The starting design was an 89-residue helical minibinder directed at Gar1, an H/ACA RNA-protein complex protein from TACK group archaea.

Target sequence: MGESLTLLGSTLHLSKSNMLIVRGTRKVPKIGDPVYDNKSRTIGIIYDIIGPVSSPYIVIKPSSDLTPHDLRRLKKVYVKSPLKDIRRKRR

Starting design: MEFESKEEGIKKAKDAIEVLKALEESLYSKAAKPIFEDAVDIFVALYNQFGMPIEELKKLIEKRMGSSSEWRRKKAEEIKEKVLKEIEQ

Predicted complex (target, then binder):
């Protein structure tokens, strides 16, 4: 409760050094943030962010428990964001 | 490294060059070496898997890197040199 998946970007390539390269979106993550697949499973962390803010590329260090085969099947990757509940009367 | 088609491989090569060019604005990125090596490996794979002629590889690198800065011109030469070296092995 309190978090939802936000699209981080689309995968471009898995490097020989086992880094997953992602074409970013408007969502700007922080280095070290966890990265998820579309089922909220952790797939790695943000290793580096390069390029201009308007068109960033994101380098992800994958979790050690994923194989290269698993990683090559990922098409989109996500980060978690707080849910917005401004208009709900919640206590 | 294997691609499902030559067209996919060429697209990945173009993408790799665009990622590499982004380093021009991100000095001292700790991902610089793996990004460079990734680009080289993709171009070598185009040669090995599809028999793409060396001169076509060079032209693609030159066209995609462009020559708008000295950094880009030097990086294009570095990629071409490394690709040729890897192919000769």
């Amino acid at each position: 409760m309190g978090e939802s998946l936000t699209l981080l970007g689309s995968t471009l390539h898995l490097s020989k050094s086992n880094m997953l390269i992602v074409r970013g979106t408007r969502k700007v993550p922080k280095i070290g943030d966890p990265v998820y697949d579309n089922k909220s499973r952790t797939i790695g962390i943000i290793y580096d962010i390069i390029g201009p803010v308007s068109s960033p590329y994101i380098v992800i260090k994958p979790s050690s428990d994923l194989t290269p085969h698993d990683l090559r099947r990922l098409k989109k990757v996500y980060v978690k964001s707080p849910l917005k509940d401004i208009r709900r009367k919640r206590r | 490294m294997e691609f499902e088609s030559k067209e996919e491989g060429i697209k990945k090569a173009k993408d790799a060059i665009e990622v590499l060019k982004a380093l021009e604005e991100s000095l001292y990125s700790k991902a610089a070496k793996p990004i460079f090596e990734d680009a080289v490996d993709i171009f070598v794979a185009l040669y090995n898997q599809f028999g793409m002629p060396i001169e076509e590889l060079k032209k693609l690198i030159e066209k995609r890197m462009g020559s708008s800065s000295e950094w880009r011109r030097k990086k294009a030469e570095e990629i071409k040199e490394k690709v040729l070296k890897e192919i000769e092995q």

The binder lay against a surface made mostly of strands, using chiefly its first two helices and the loop between them. Helix 1 covered the target's Leu12, Ile21, Ile50 and Tyr57, the loop ran past the target's Tyr47 and Asp48, and helix 2 reached the target's His13 and Ser15. All structures and binding effects described here were computed, and none was observed experimentally. Every replacement was made in the binder, on the best design so far (the running best).

## Candidate 1: position 31

The first candidate had serine in place of Ala31, a loop residue resting on the target's Tyr47 and Val59. Its predicted grip on the target was tighter than before, and it became the running best. Ser31 hydrogen-bonded to the target's Asp48 through both side chain and backbone. A small hydroxyl group suits a neighbouring carboxylate, which probably explained the gain.

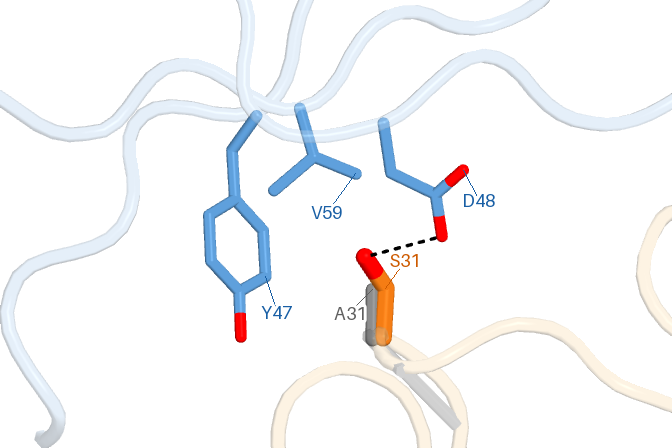
Serine in place of Ala31 near the target's Tyr47, Asp48 and Val59, with the old side chain gray, the new one orange and target residues blue. Dashes in these pictures mark polar contacts in a single prediction; the description keeps to bonds found in a majority of the models.

## Candidate 2: position 19

Leucine was tried in place of Val19, which sat in helix 1 against the target's Ile21 and Tyr57. Its computed binding was judged far worse, and valine stayed. Leu19 also reached the target's Ile50, but the binder's Lys12 and Ile42 lost contact with the target's His13. The larger side chain may have shifted the binder's seating.

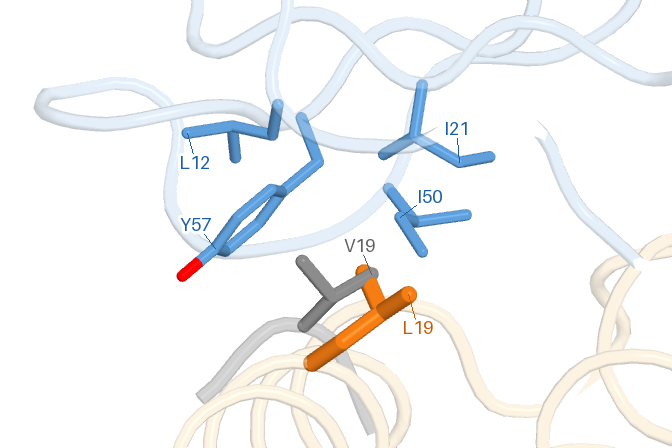
Leucine in place of Val19, with the target's Leu12, Ile21, Ile50 and Tyr57.

## Candidate 3: position 25

This candidate had methionine in place of Glu25, a helix 1 residue touching the target's Gly51 and Pro52. It was predicted to bind about as tightly as the running best and was not adopted. Met25 made no lasting contact, suggesting that the glutamate's contacts had contributed little.

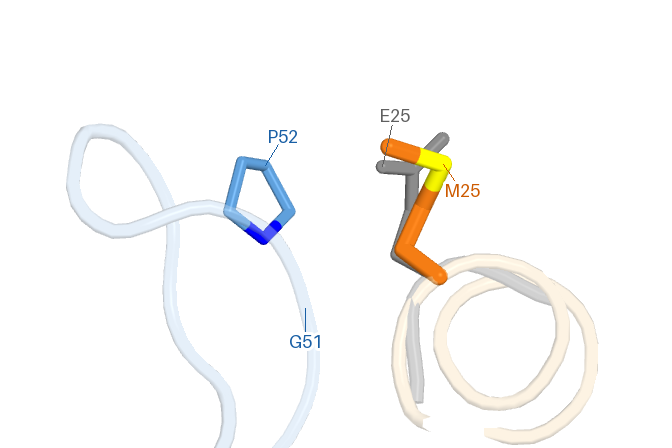
Methionine in place of Glu25, beside the target's Gly51 and Pro52.

## Candidate 4: positions 26 and 30

The loop received glutamine in place of Ser26 and proline in place of Lys30. Ser26 had touched the target's Ile50 and hydrogen-bonded to the backbone of Gly51, while Lys30 had both touched and hydrogen-bonded to the target's Tyr47 and Asp48. Predicted affinity rose sharply, and both replacements were carried forward.

Gln26 still lay against Ile50, and Pro30 against Tyr47 and Asp48, although those hydrogen bonds were absent from this model. The binder's Ser31 gained contact with Tyr47. Proline may have stiffened the loop in a favourable shape, but neither replacement was tested alone.

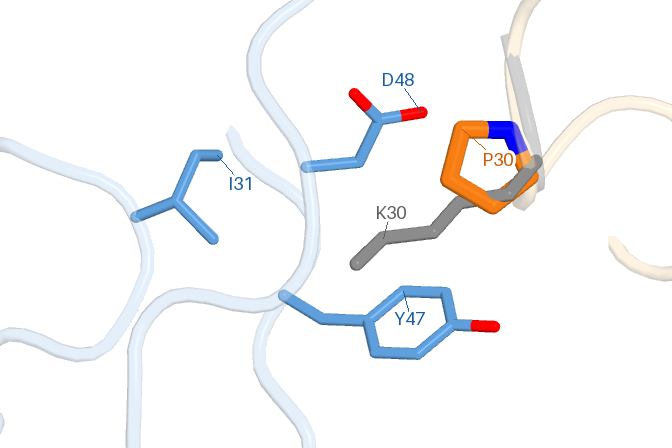
Proline in place of Lys30, with the target's Ile31, Tyr47 and Asp48.

## Candidate 5: positions 25 and 58

Tyrosine in place of Glu25 was paired with leucine in place of Lys58, in helix 3. Neither old residue had a stable target contact in the running best. The pair presumably made the binder inferior, and it was set aside. Tyr25 met the target's Gly51 and Pro52, while Leu58 stayed clear of the target. These contacts did not explain the decline.

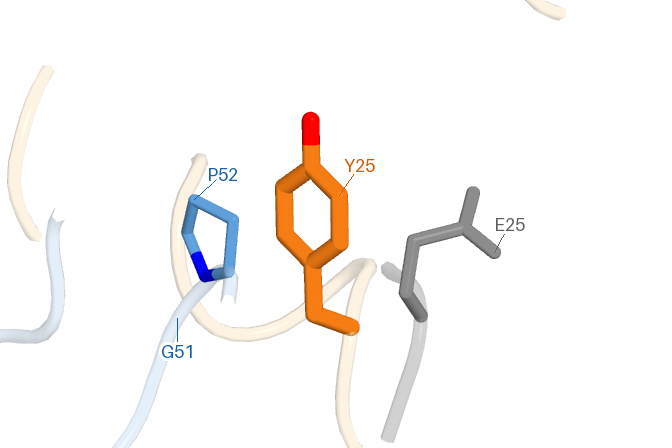
Tyrosine in place of Glu25, beside the target's Gly51 and Pro52.

## Candidate 6: positions 29 and 72

Here alanine stood in place of Ser29, and phenylalanine in place of Arg72. Ser29 had hydrogen-bonded from the loop to the target's Asp48, whereas Arg72, in helix 4, lay outside the interface. The modelled grip was much looser than before, and neither was kept. Ala29 only grazed the target's Asp48 and Ile50, and Phe72 made no stable contact. Losing the hydroxyl was the likelier cause, though an effect of Phe72 on the fold could not be excluded.

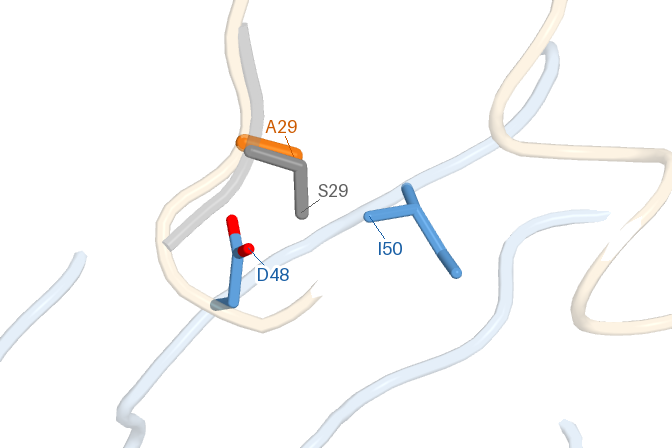
Alanine in place of Ser29, near the target's Asp48 and Ile50.

## Candidate 7: positions 25 and 34

Tyrosine in place of Glu25 returned, now with leucine in place of Pro34. Glu25 had no persistent contact, and Pro34, in helix 2, only brushed the target's Ser17 and Met19. Predicted binding was judged better, and this became the running best.

Leu34 settled against the target's Met19 and Val59, and the binder's Ile35 reached the target's Ile50, while Tyr25 held no contact. Leucine plausibly filled a hydrophobic patch that proline had left open, although its effect was not isolated.

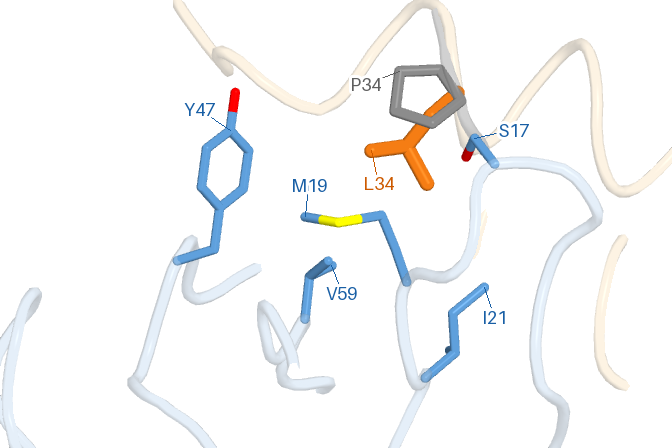
Leucine in place of Pro34, among the target's Ser17, Met19, Ile21, Tyr47 and Val59.

## Candidate 8: positions 5 and 38

Asparagine was introduced both in place of Ser5, a loop residue away from the target, and in place of Asp38. The latter, in helix 2, had hydrogen-bonded to the target's His13 and touched Ser15 and Ile21. The result was expected to be a far looser binder and was discarded. Asn38 kept the hydrogen bond but lost Ile21, and Asn5 remained out of contact. The missing negative charge may have mattered, since the target's His13 and Lys16 were nearby.

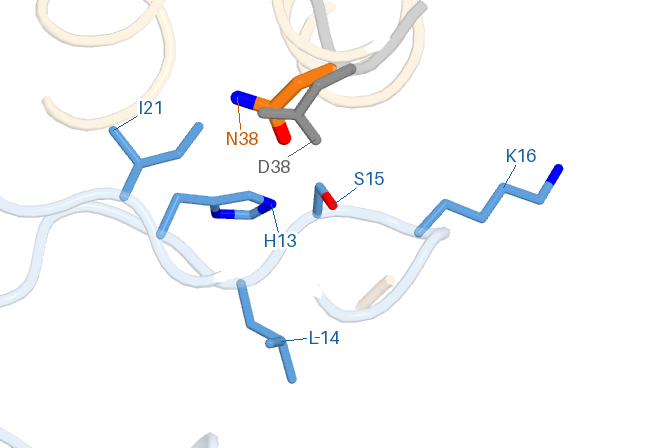
Asparagine in place of Asp38, with the target's His13, Leu14, Ser15, Lys16 and Ile21.

## Candidate 9: position 34

With phenylalanine in place of Leu34, which had rested on the target's Met19 and Val59, predicted affinity fell, so leucine was retained. The ring kept both partners and added the target's Ser15 and Ile21. However, the binder's Lys12 drew away from the target's His13, and its Ile35 from the target's Ile50. The ring was probably too bulky to fit without disturbing contacts elsewhere.

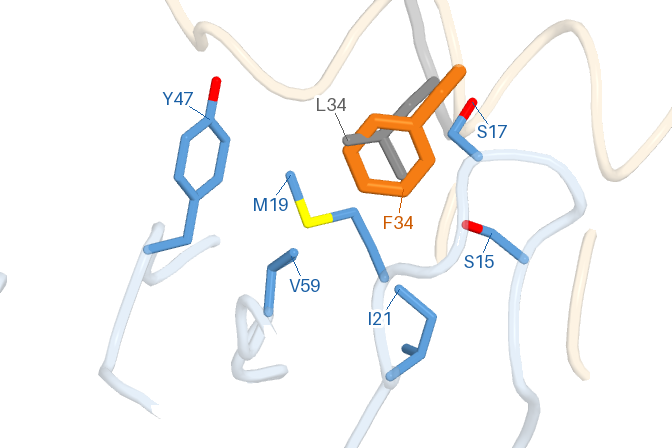
Phenylalanine in place of Leu34, among the target's Ser15, Ser17, Met19, Ile21, Tyr47 and Val59.

## Candidate 10: positions 18 and 38

Glutamine in place of Glu18 accompanied asparagine in place of Asp38. Glu18, in helix 1, had skimmed the target's Tyr57, and Asp38 had engaged the target's His13, Ser15 and Ile21. The pair presumably left the binder far inferior, and was dropped. Gln18 still skimmed Tyr57, but Asn38 retained only Ile21, and helix 1 lost contacts with the target's Leu12 and His13. Suspicion again fell on removing the aspartate, though two charges had gone together.

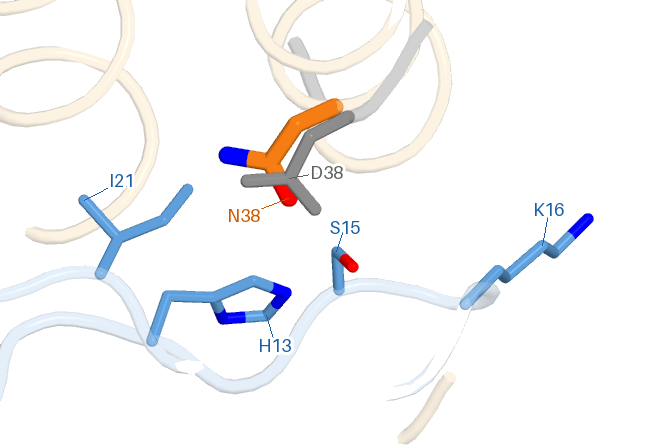
Asparagine in place of Asp38, with the target's His13, Ser15, Lys16 and Ile21.

## Candidate 11: positions 19 and 73

This candidate carried isoleucine in place of Val19, which contacted the target's Ile21 and Tyr57, and glutamate in place of Arg73, a helix 4 residue off the interface. Its predicted grip was looser, and the running best stood. Ile19 touched only Tyr57, and the binder's Asp15 no longer rested on the target's Leu12. Even one extra carbon may have been too much, although Glu73, still out of contact, could have contributed.

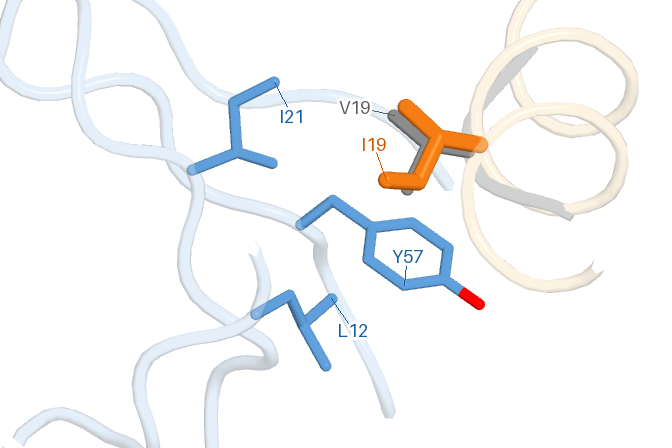
Isoleucine in place of Val19, with the target's Leu12, Ile21 and Tyr57.

## Candidate 12: positions 12 and 26

Tyrosine in place of Lys12 was combined with threonine in place of Gln26. Lys12, in helix 1, had hydrogen-bonded to the backbone of the target's Leu12 and touched His13. In the running best, Gln26 touched the target's Ile50 and hydrogen-bonded to the Gly51 backbone. Computed binding was judged worse, and neither was adopted.

Thr26 preserved both interactions, whereas Tyr12 kept His13 but lost the hydrogen bond. That loss may have been responsible, though the binder's Asp15 and Ile35 also gave up contacts.

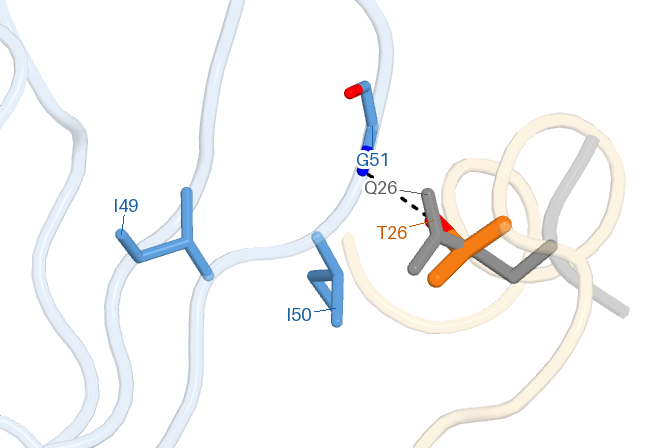
Threonine in place of Gln26, beside the target's Ile49, Ile50 and Gly51.

## Candidate 13: positions 15 and 34

Phenylalanine was put in place of both Asp15 and Leu34. Asp15, in helix 1, had touched the target's Leu12 and formed a salt bridge with Arg23, while Leu34 covered the target's Met19 and Val59. The candidate was predicted to be a much looser binder and was not kept. Phe15 lay against the target's Leu12 and Tyr57, and Phe34 spread over the patch as before. Since Phe34 alone had cost less, replacing Asp15 probably added to the penalty by removing the salt bridge.

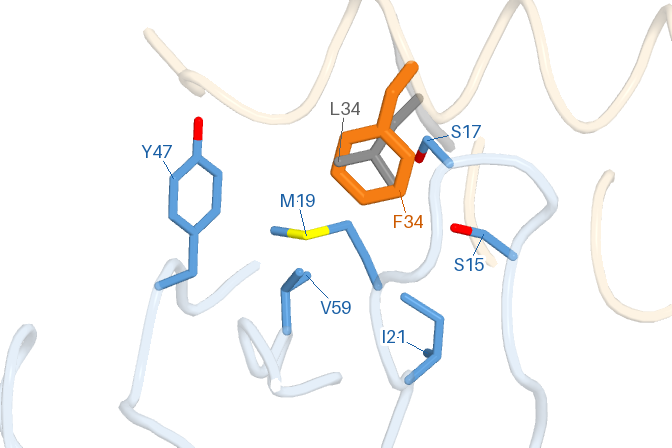
Phenylalanine in place of Leu34, with the target's Ser15, Ser17, Met19, Ile21, Tyr47 and Val59.

## Candidate 14: positions 23 and 34

Methionine in place of Leu23, a helix 1 residue against the target's Ile50, came with isoleucine in place of Leu34, which met the target's Met19 and Val59. Predicted affinity stayed about where it was, and both leucines remained. Met23 kept Ile50, while Ile34 touched the target's Met19 and Tyr47. Both sites seemed to tolerate hydrophobic side chains of similar size.

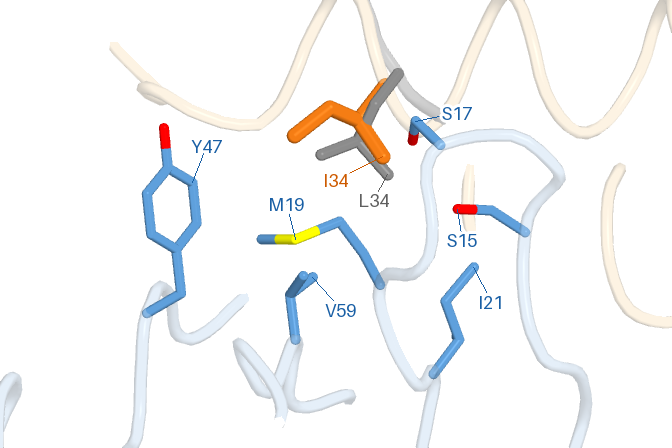
Isoleucine in place of Leu34, among the target's Ser15, Ser17, Met19, Ile21, Tyr47 and Val59.

## Candidate 15: positions 19 and 34

Arginine stood in place of Val19, and valine in place of Leu34. The old residues had covered the target's Ile21 and Tyr57, and its Met19 and Val59, respectively. The binder was presumably far inferior to the running best, which was retained. Arg19 kept both partners, but the binder's Asp15 lost its salt bridge to the target's Arg23, and Val34 reached only Met19. A long, charged residue at a snug hydrophobic site and a shorter one at position 34 could each have hurt.

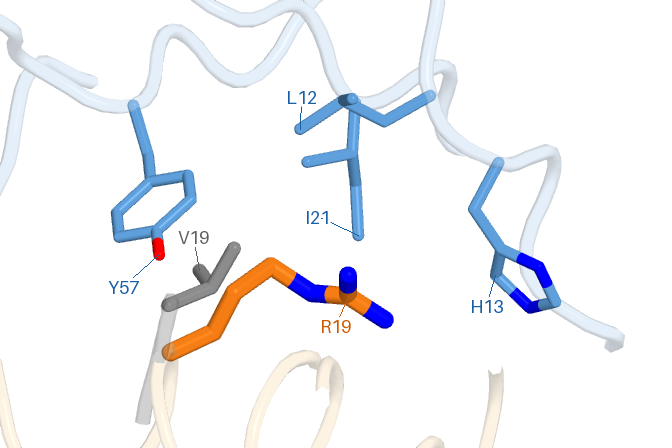
Arginine in place of Val19, with the target's Leu12, His13, Ile21 and Tyr57.

## Candidate 16: positions 34 and 38

Helix 2 received tyrosine in place of Leu34 and asparagine in place of Asp38, altering the partners of the target's Met19 and Val59 and of its His13, Ser15 and Ile21. The predicted grip was far looser, and the pair was rejected. Tyr34 touched the target's Ser17 and Met19, Asn38 touched only the target's Leu14, and the binder's Met1 and Lys12 lost His13. The outcome fitted both earlier suspicions, a ring too large and a charge removed, without separating them.

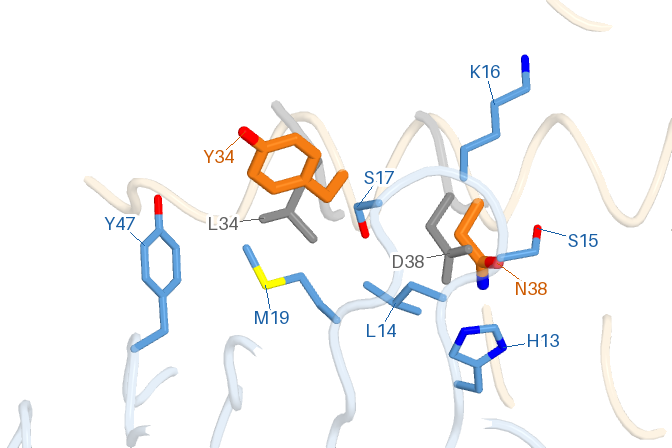
Tyrosine in place of Leu34 and asparagine in place of Asp38, with the target's His13, Leu14, Ser15, Lys16, Ser17, Met19 and Tyr47.

## Candidate 17: position 54

Glutamate was tried in place of Ile54, a helix 3 residue with no stable target contact. Its computed binding was judged about equivalent, and it was not carried forward. Glu54 also lay away from the target, which probably explained the indifference.

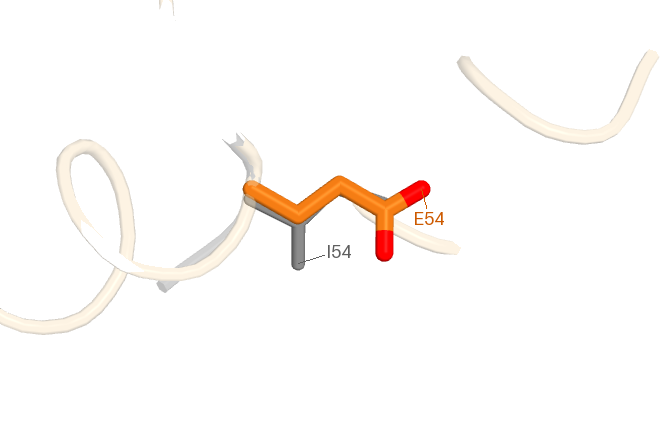
Glutamate in place of Ile54, with no target residue near enough to be drawn.

## The final design and the target's preferences

The best design overall was candidate 7, which had accumulated Tyr25, Gln26, Pro30, Ser31 and Leu34. It was predicted to bind far better than the starting design, with a confidently modelled interface.

Final design: MEFESKEEGIKKAKDAIEVLKALEYQLYSPSAKLIFEDAVDIFVALYNQFGMPIEELKKLIEKRMGSSSEWRRKKAEEIKEKVLKEIEQ

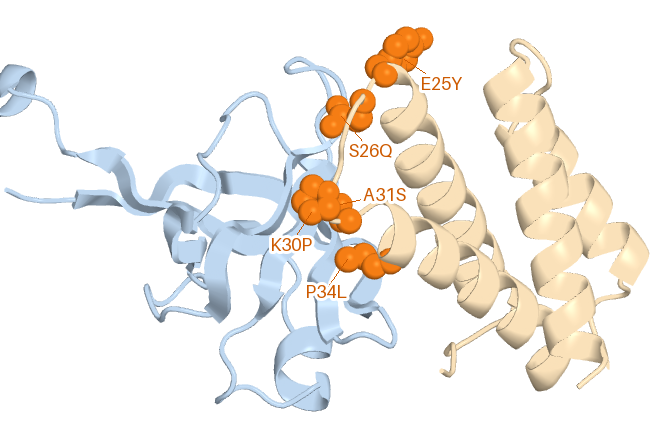
The whole final complex, with the target pale blue, the binder pale orange and side chains that differ from the start as orange spheres.

The predictions favoured a closely fitted hydrophobic centre. On the binder, this meant valine at position 19 against the target's Ile21 and Tyr57, leucine or methionine at 23 against Ile50, and leucine or isoleucine at 34 against Met19. In the loop, they favoured serines at 29 and 31 hydrogen-bonding to the target's Asp48, together with the pairing of Gln26 and Pro30.

Around that centre, the predictions favoured keeping the binder's Asp15 opposite the target's Arg23, its Asp38 at the target's His13, and its Lys12 bonded to the backbone of the target's Leu12, although these were only ever replaced alongside other residues. They weighed against anything larger than valine at 19, aromatic rings at 34, and the loss of either aspartate or the Ser29 hydroxyl. Added contacts brought no predicted benefit when a larger side chain gained them at the expense of those already in place.